# Designing a minibinder for a Nesterenkonia methyltransferase

The target is a class I SAM-dependent methyltransferase from Nesterenkonia, or possibly one domain of it.

Target sequence: MGADREPLAEADRISADWLSLREAADAAARESTRAAVAALVAEAAPRTVVDVGCGTGAGGRWLLPLLEGDERWILLDHDSELLASTAHRLAERGARGPVETRQADVGDLDEVLASAGPGTLTIASALLDLLTPAQIRRLLEAVGRHQVPLLVALTVTGGMDPSPRHPDDELVSSAFNRHQQRGGRCGPRAAEVLLSAADDLRLPTQTWETPWQLGPQDTALLGQLVRDRAEVAEEQLTAEQDGDAVARVRRWREERLAQRAHGTLHLEIGHLDVLVGRAGLEPATKRL

Starting binder sequence: MESEEEFKELKEKLIDALLERFNNITVYSGDSFLVIELFGDEDPEEVVELVREIFRKENPKLKVKLIPINEDRSYIIIRRLGNSKVYEVEERR

Co-folded model of the target and the binder:
Amino acid sequence: MGADREPLAEADRISADWLSLREAADAAARESTRAAVAALVAEAAPRTVVDVGCGTGAGGRWLLPLLEGDERWILLDHDSELLASTAHRLAERGARGPVETRQADVGDLDEVLASAGPGTLTIASALLDLLTPAQIRRLLEAVGRHQVPLLVALTVTGGMDPSPRHPDDELVSSAFNRHQQRGGRCGPRAAEVLLSAADDLRLPTQTWETPWQLGPQDTALLGQLVRDRAEVAEEQLTAEQDGDAVARVRRWREERLAQRAHGTLHLEIGHLDVLVGRAGLEPATKRL
Amino acid sequence: MESEEEFKELKEKLIDALLERFNNITVYSGDSFLVIELFGDEDPEEVVELVREIFRKENPKLKVKLIPINEDRSYIIIRRLGNSKVYEVEERR
Repeated sequence: MGADREPLAEADRISADWLSLREAADAAARESTRAAVAALVAEAAPRTVVDVGCGTGAGGRWLLPLLEGDERWILLDHDSELLASTAHRLAERGARGPVETRQADVGDLDEVLASAGPGTLTIASALLDLLTPAQIRRLLEAVGRHQVPLLVALTVTGGMDPSPRHPDDELVSSAFNRHQQRGGRCGPRAAEVLLSAADDLRLPTQTWETPWQLGPQDTALLGQLVRDRAEVAEEQLTAEQDGDAVARVRRWREERLAQRAHGTLHLEIGHLDVLVGRAGLEPATKRL
Repeated sequence: MESEEEFKELKEKLIDALLERFNNITVYSGDSFLVIELFGDEDPEEVVELVREIFRKENPKLKVKLIPINEDRSYIIIRRLGNSKVYEVEERR
């Protein structure tokens, strides 16, 4: 690649800014699960962590403080440059064990788990909405066959709940959710599909609601979300040839960005976390 | 007796002490571990001190890890180490 290719370090810095923006909201949303996940890790004492569709690595970095630090990691993603960046970020956060990257998808998970061996914890963060129902079933079949736990984090539920209310919130949310189901992807149905498939396969599950709860302190993330939701909704409505609705989405975008600038916009995005293949632990004592 | 039995005895003593001294606390307990979750204004250093006080006798062999999440939430994870391992207390991550 000639002199016009950007260095990997620069790509990491651009992604790191975006990762920092999202990672804090992801961590805050998942915090209600941390005690249960810590108990799972303490009991299972995993020697290998497999991160399916690791993307930018937020799921693995969230988990890392709960681990011993010397575990083997296997990172799976389609994007080889993203894999290298994610492996580097994991090591920067204190991962001391071997990190293996594989350019792979969900269909390769069975082979990966066969080679990973017993004592494996499988994680998948913000992934399942991008999968078809058949792919979700294959994911569950693989973890079930190898008898390893699967921790699925931040699976969208399709909920978008802004405050203050706007008459076009439902228009934007609905168009966004239709777009997310293109190509047979589960989109907002991913959590429902996962739980139904786990039930069919007789895999035990435990669930937590893990919404992003964003307010005036989240200015950059709010801006990104408003722009992204509007852009996707416009694309969907344009394909449906609804020019009046496109104009309404553009107005919604302008108004929501103004509310963000004035510090009055709050936004809840629905997510679900699911532990598959192992009964969750109950606390011995309760907070008073 | 066995280090497993000793861990169970010290763990129960620790849980009793934690419940006497702290209000915003949740404890997850298993055969070989204890996870202590602190909320609100509870001081995790006071909890770590209590853990060290109870387990300073070097029975059983333990690994203790303090994980500060933010100003309102911290975790202390206690795990029983296997055979012959030296007891250690880890610093914050």

All structures and binding outcomes here are computed predictions, untested by experiment.

## 1. Mutant V35I

How would you characterise the impact of the binder mutation V35I on the bound state?

Prediction: The bound state is essentially unaltered. On the binder's second strand, valine and isoleucine both rest against target A38 and A39, although binder Y28 loses contact with target E282. These small alanines seem to accept an extra methyl group without rewarding it. The starting design stays.

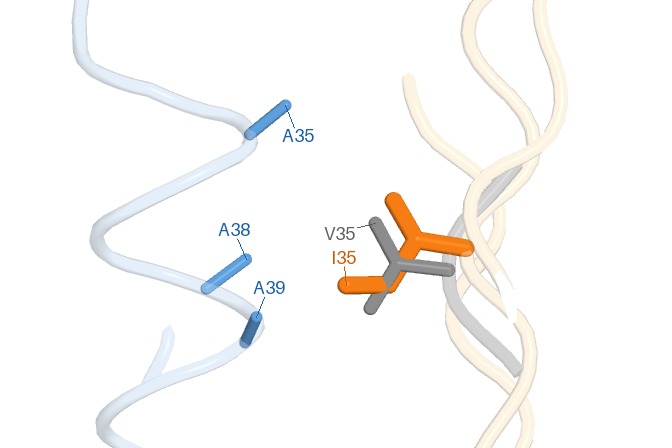
V35I beside target A35, A38 and A39, with the old side chain grey, the new one orange and target residues blue. The close-ups each come from a single predicted structure, whose polar contacts are dashed; only those that persist from model to model count as bonds in the text.

## 2. Mutant L19A, F33K

Do L19A and F33K together hurt binding?

Prediction: Yes, severely, and both are discarded. The mutant cannot be placed reliably on the target. Originally, L19 on the binder's first helix touches target T285, while F33 on its second strand covers target A39, A42, E43 and L281. Shortening the leucine or putting a charge on that largely nonpolar patch could each be responsible.

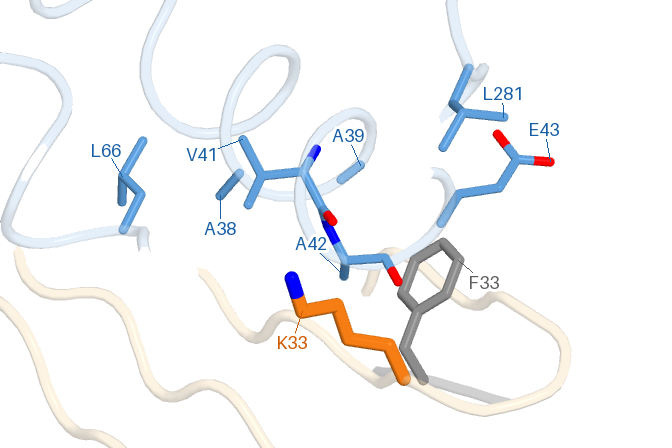
F33K, superimposed on the earlier pose, with target A39, A42, E43 and L281.

## 3. Mutant Y75R

Rate Y75R: helps, hurts, or neutral?

Prediction: Hurts greatly, so tyrosine stays. Y75, on the binder's fourth strand, lies against target R34 and A35, whereas the mutant has no dependable bound arrangement. Replacing an aromatic ring with a positive charge beside the target's arginine probably trades packing for repulsion.

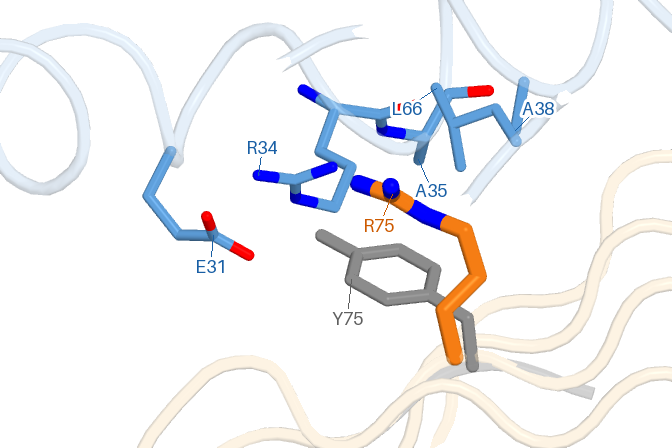
Y75R, superimposed on the earlier pose, with target E31, R34 and A35.

## 4. Mutant E37Y, R93Q

How do E37Y and R93Q affect the bound state?

Prediction: It is strongly destabilised, and neither mutation is kept. Second-strand position 37 touches target A35 with either side chain, and terminal position 93 has no lasting contact either way. Elsewhere, backbone hydrogen bonds from binder I25 to target R287 and binder V27 to target T285 disappear. New contacts, including a salt bridge from binder D16 to target R287, apparently fail to compensate. Neither mutation can be blamed alone.

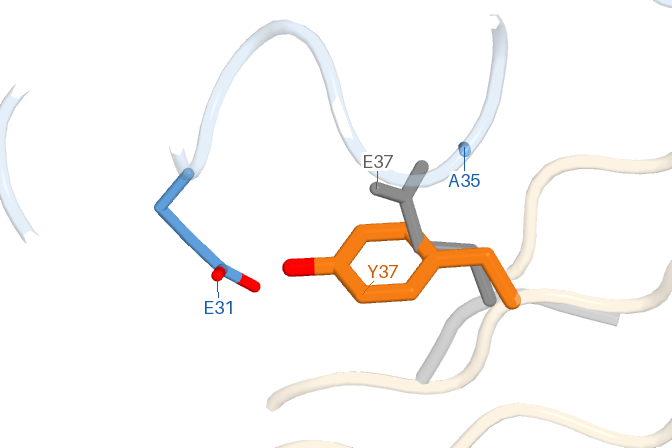
E37Y with target E31 and A35.

## 5. Mutant I25L, F39H

Does combining I25L with F39H hurt binding?

Prediction: No, binding is essentially unchanged, and the pair is not adopted. First-strand position 25 loses its backbone hydrogen bond to target R287, suggesting that this bond is dispensable. On the second strand, neither F39 nor H39 consistently reaches the target.

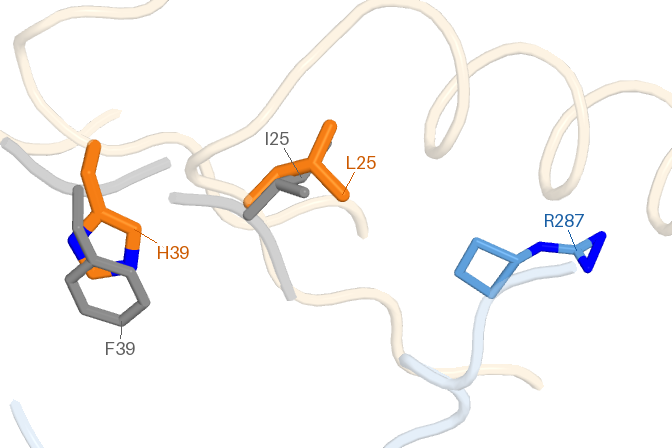
I25L and F39H, shown with target R287.

## 6. Mutant R79K

Is R79K helpful, harmful, or neutral?

Prediction: Neutral, so arginine remains. Lysine at this fourth-strand position preserves the salt bridge to target E68 and adds contact with target A42. Either long, positively charged side chain seems to suit the glutamate.

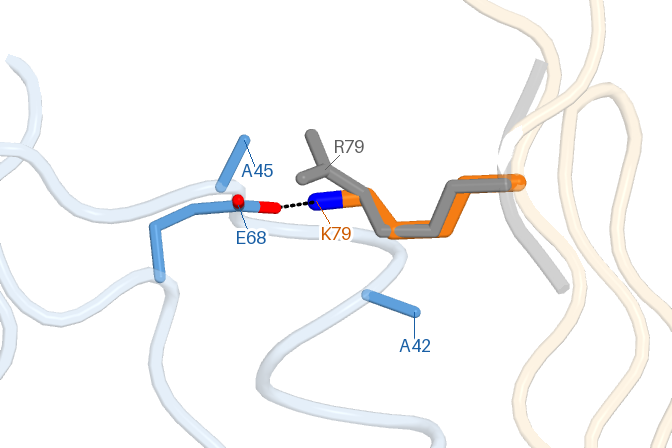
R79K near target A42, A45 and E68.

## 7. Mutant R73E, R79N

What impact do R73E and R79N have on the bound state?

Prediction: It is greatly destabilised, and both are dropped. No convincing complex emerges. On the binder's fourth strand, R73 originally grazes target E31 and R79 pairs with target E68. Glutamate may repel the former, while short, neutral asparagine cannot form a salt bridge with the latter. Their separate costs are unknown.

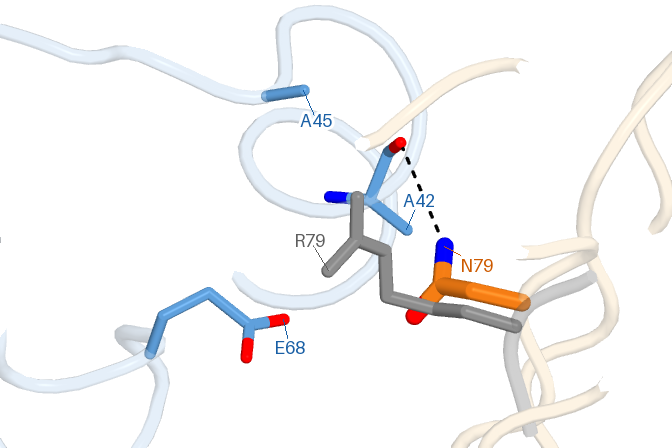
R79N with target A42, A45 and E68.

## 8. Mutant I77F

Does I77F hurt binding?

Prediction: Yes, badly, and it is set aside. I77, on the binder's fourth strand, only brushes target A38 and L66; phenylalanine presses against target A38 and A42. Despite some new contacts elsewhere, binder I25 and V27 lose their backbone bonds to target R287 and T285, respectively. The bulky ring may shift the sheet enough to disturb that pairing.

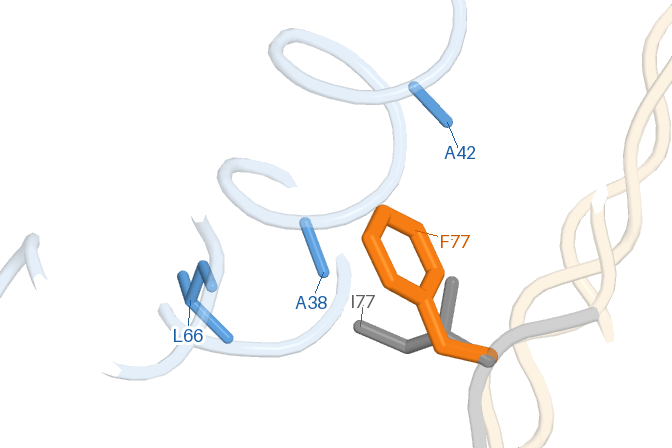
I77F among target A38, A42 and L66.

## 9. Mutant I77E

Rate I77E: helps, hurts, or neutral?

Prediction: Hurts greatly, so isoleucine is retained. Glutamate exchanges faint contact with target A38 and L66 for faint contact with A42. Some contacts appear elsewhere, but on the binder's third strand K63 stops packing against target E68, K65 loses its hydrogen bond to the backbone of target L67, and I67 leaves target P65. Taken with I77F, this suggests a nonpolar space that tolerates neither charge nor extra bulk.

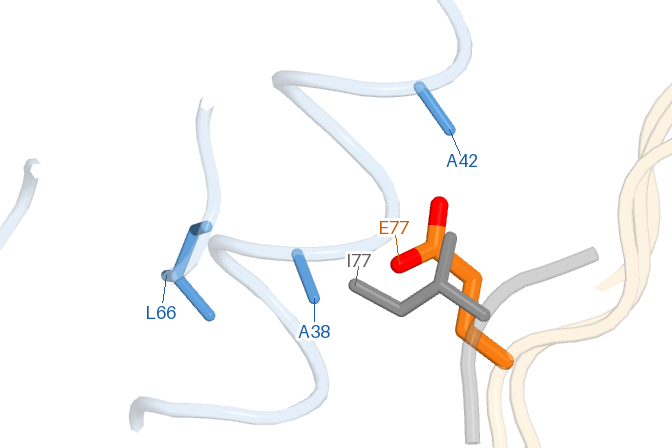
I77E among target A38, A42 and L66.

## 10. Mutant R73Y, R79W

How would you characterise the effect of R73Y and R79W on the bound state?

Prediction: It is sharply destabilised, and neither is carried forward. The mutant's position on the target is uncertain. Aromatic rings replace the arginines that skim target E31 and form a salt bridge with target E68. As in mutant 7, losing positive charge near these glutamates is a plausible cause, though added bulk may contribute.

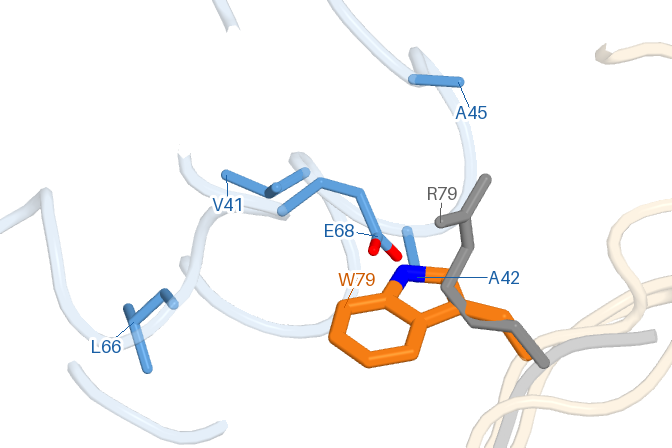
R79W with target V41, A42, A45, L66 and E68.

## 11. Mutant Y28W

Does Y28W hurt binding?

Prediction: No, it helps, and this mutant becomes the best design so far. On the binder's first strand, tyrosine contacts target A35, A39, E282 and P283. Tryptophan keeps these and also reaches target A36 and L281. Its larger ring system probably fills the space between the target's alanine-rich helix and C-terminal tail more completely.

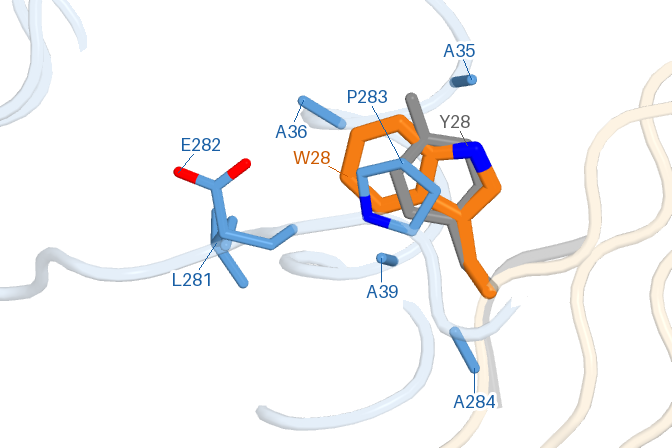
Y28W with target A35, A36, A39, L281, E282 and P283.

## 12. Mutant I67V, N70S

Added to the Y28W design, are I67V and N70S helpful, harmful, or neutral?

Prediction: Helpful, and both join Y28W in the best design so far. On the binder's third strand, the shorter valine keeps contact with target P65 but gives up L66. Position 70 has no persistent contact as asparagine or serine. The contacts do not explain the gain, and neither mutation can be credited alone.

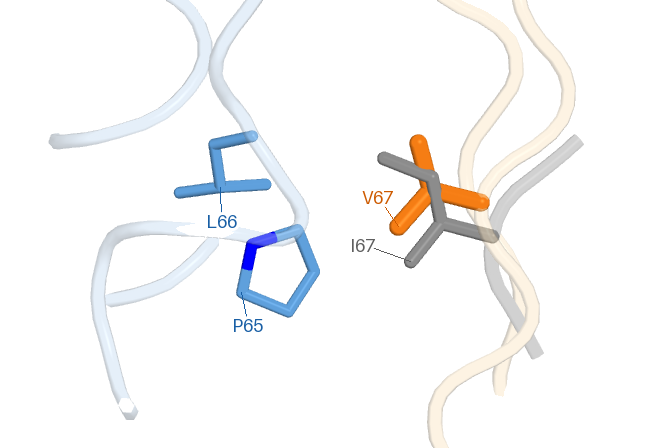
I67V beside target P65 and L66.

## 13. Mutant V27I

How does V27I affect the bound state of the best design so far?

Prediction: It is about as stable as before, so valine stays. This first-strand position retains its backbone-to-backbone hydrogen bonds with target A284 and T285, while losing packing and a further hydrogen bond with T285. The backbone pairing seems to matter more than the choice between these branched side chains.

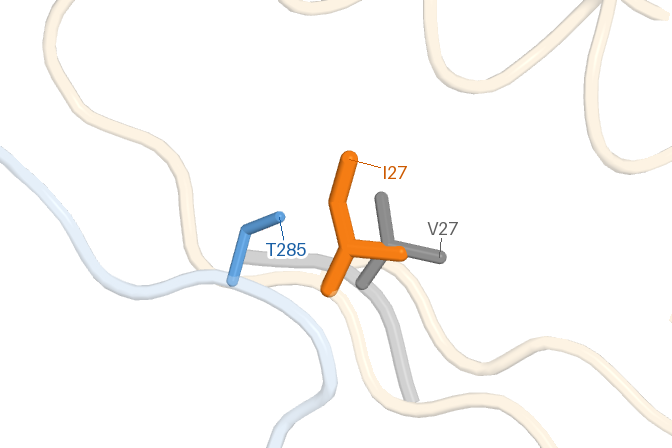
V27I next to target T285.

## 14. Mutant S29A

Does S29A hurt binding?

Prediction: No, binding is much the same, and the mutation is left out. Both serine and alanine at this first-strand position make only glancing contact with target A284, so the hydroxyl probably contributes little.

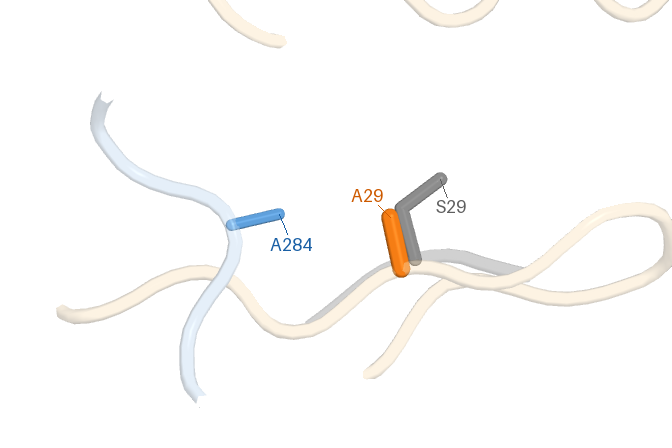
S29A near target A284.

## 15. Mutant V48A

Rate V48A: helps, hurts, or neutral?

Prediction: Neutral, and the best design so far stands. Position 48, on the binder's second helix, makes no sustained target contact with either residue, which probably explains why trimming it matters little.

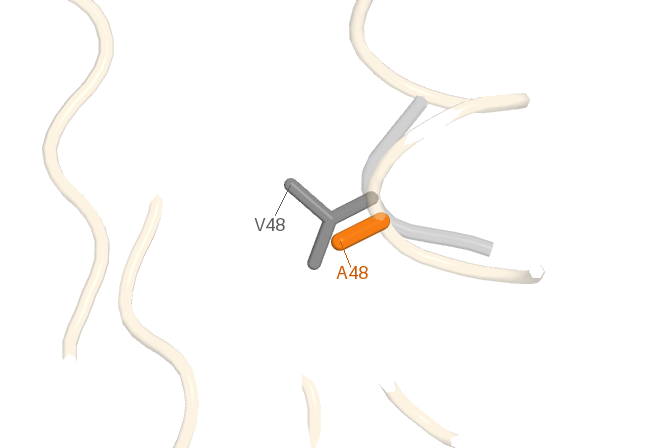
V48A, with no target residue near enough to show.

## The final design and what the predictions favour

The overall best design carries Y28W, I67V and N70S, and is predicted to bind far better than the starting binder.

Final sequence: MESEEEFKELKEKLIDALLERFNNITVWSGDSFLVIELFGDEDPEEVVELVREIFRKENPKLKVKLVPISEDRSYIIIRRLGNSKVYEVEERR

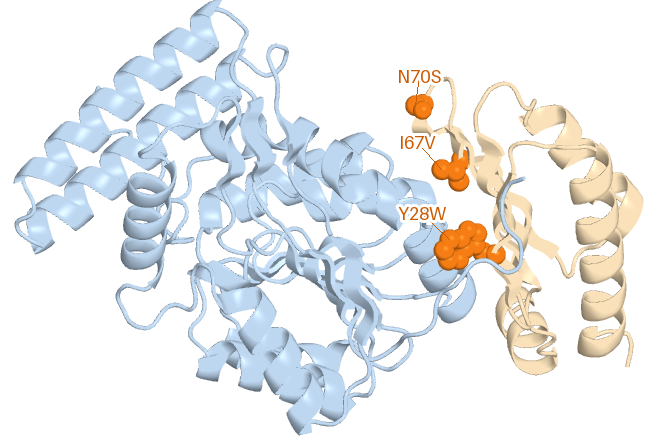
The final complex, with the target pale blue, the binder pale orange and the side chains changed by Y28W, I67V and N70S as orange spheres.

The predictions favour a binder sheet that lays nonpolar side chains against the target's alanine-rich helix. Tryptophan is preferred to tyrosine at binder position 28, where it spans that helix and the tail. Binder F33 and Y75 supply further aromatic packing, and position 35 accepts valine or isoleucine. Either also serves at position 27, whose backbone pairs with target A284 and T285.

At the target's P65–E68 loop, the modelled interface uses positive side chains: binder K63 and either arginine or lysine at 79 pair with target E68, while binder K65 hydrogen-bonds to the loop's backbone. Binder V67 and S70 are favoured as a pair.

The predictions argue against phenylalanine or glutamate at binder position 77, arginine at 75, and changes that break backbone pairing with target T285. They also disfavour combining L19A with F33K or E37Y with R93Q, and removing the positive charges at 73 and 79 together.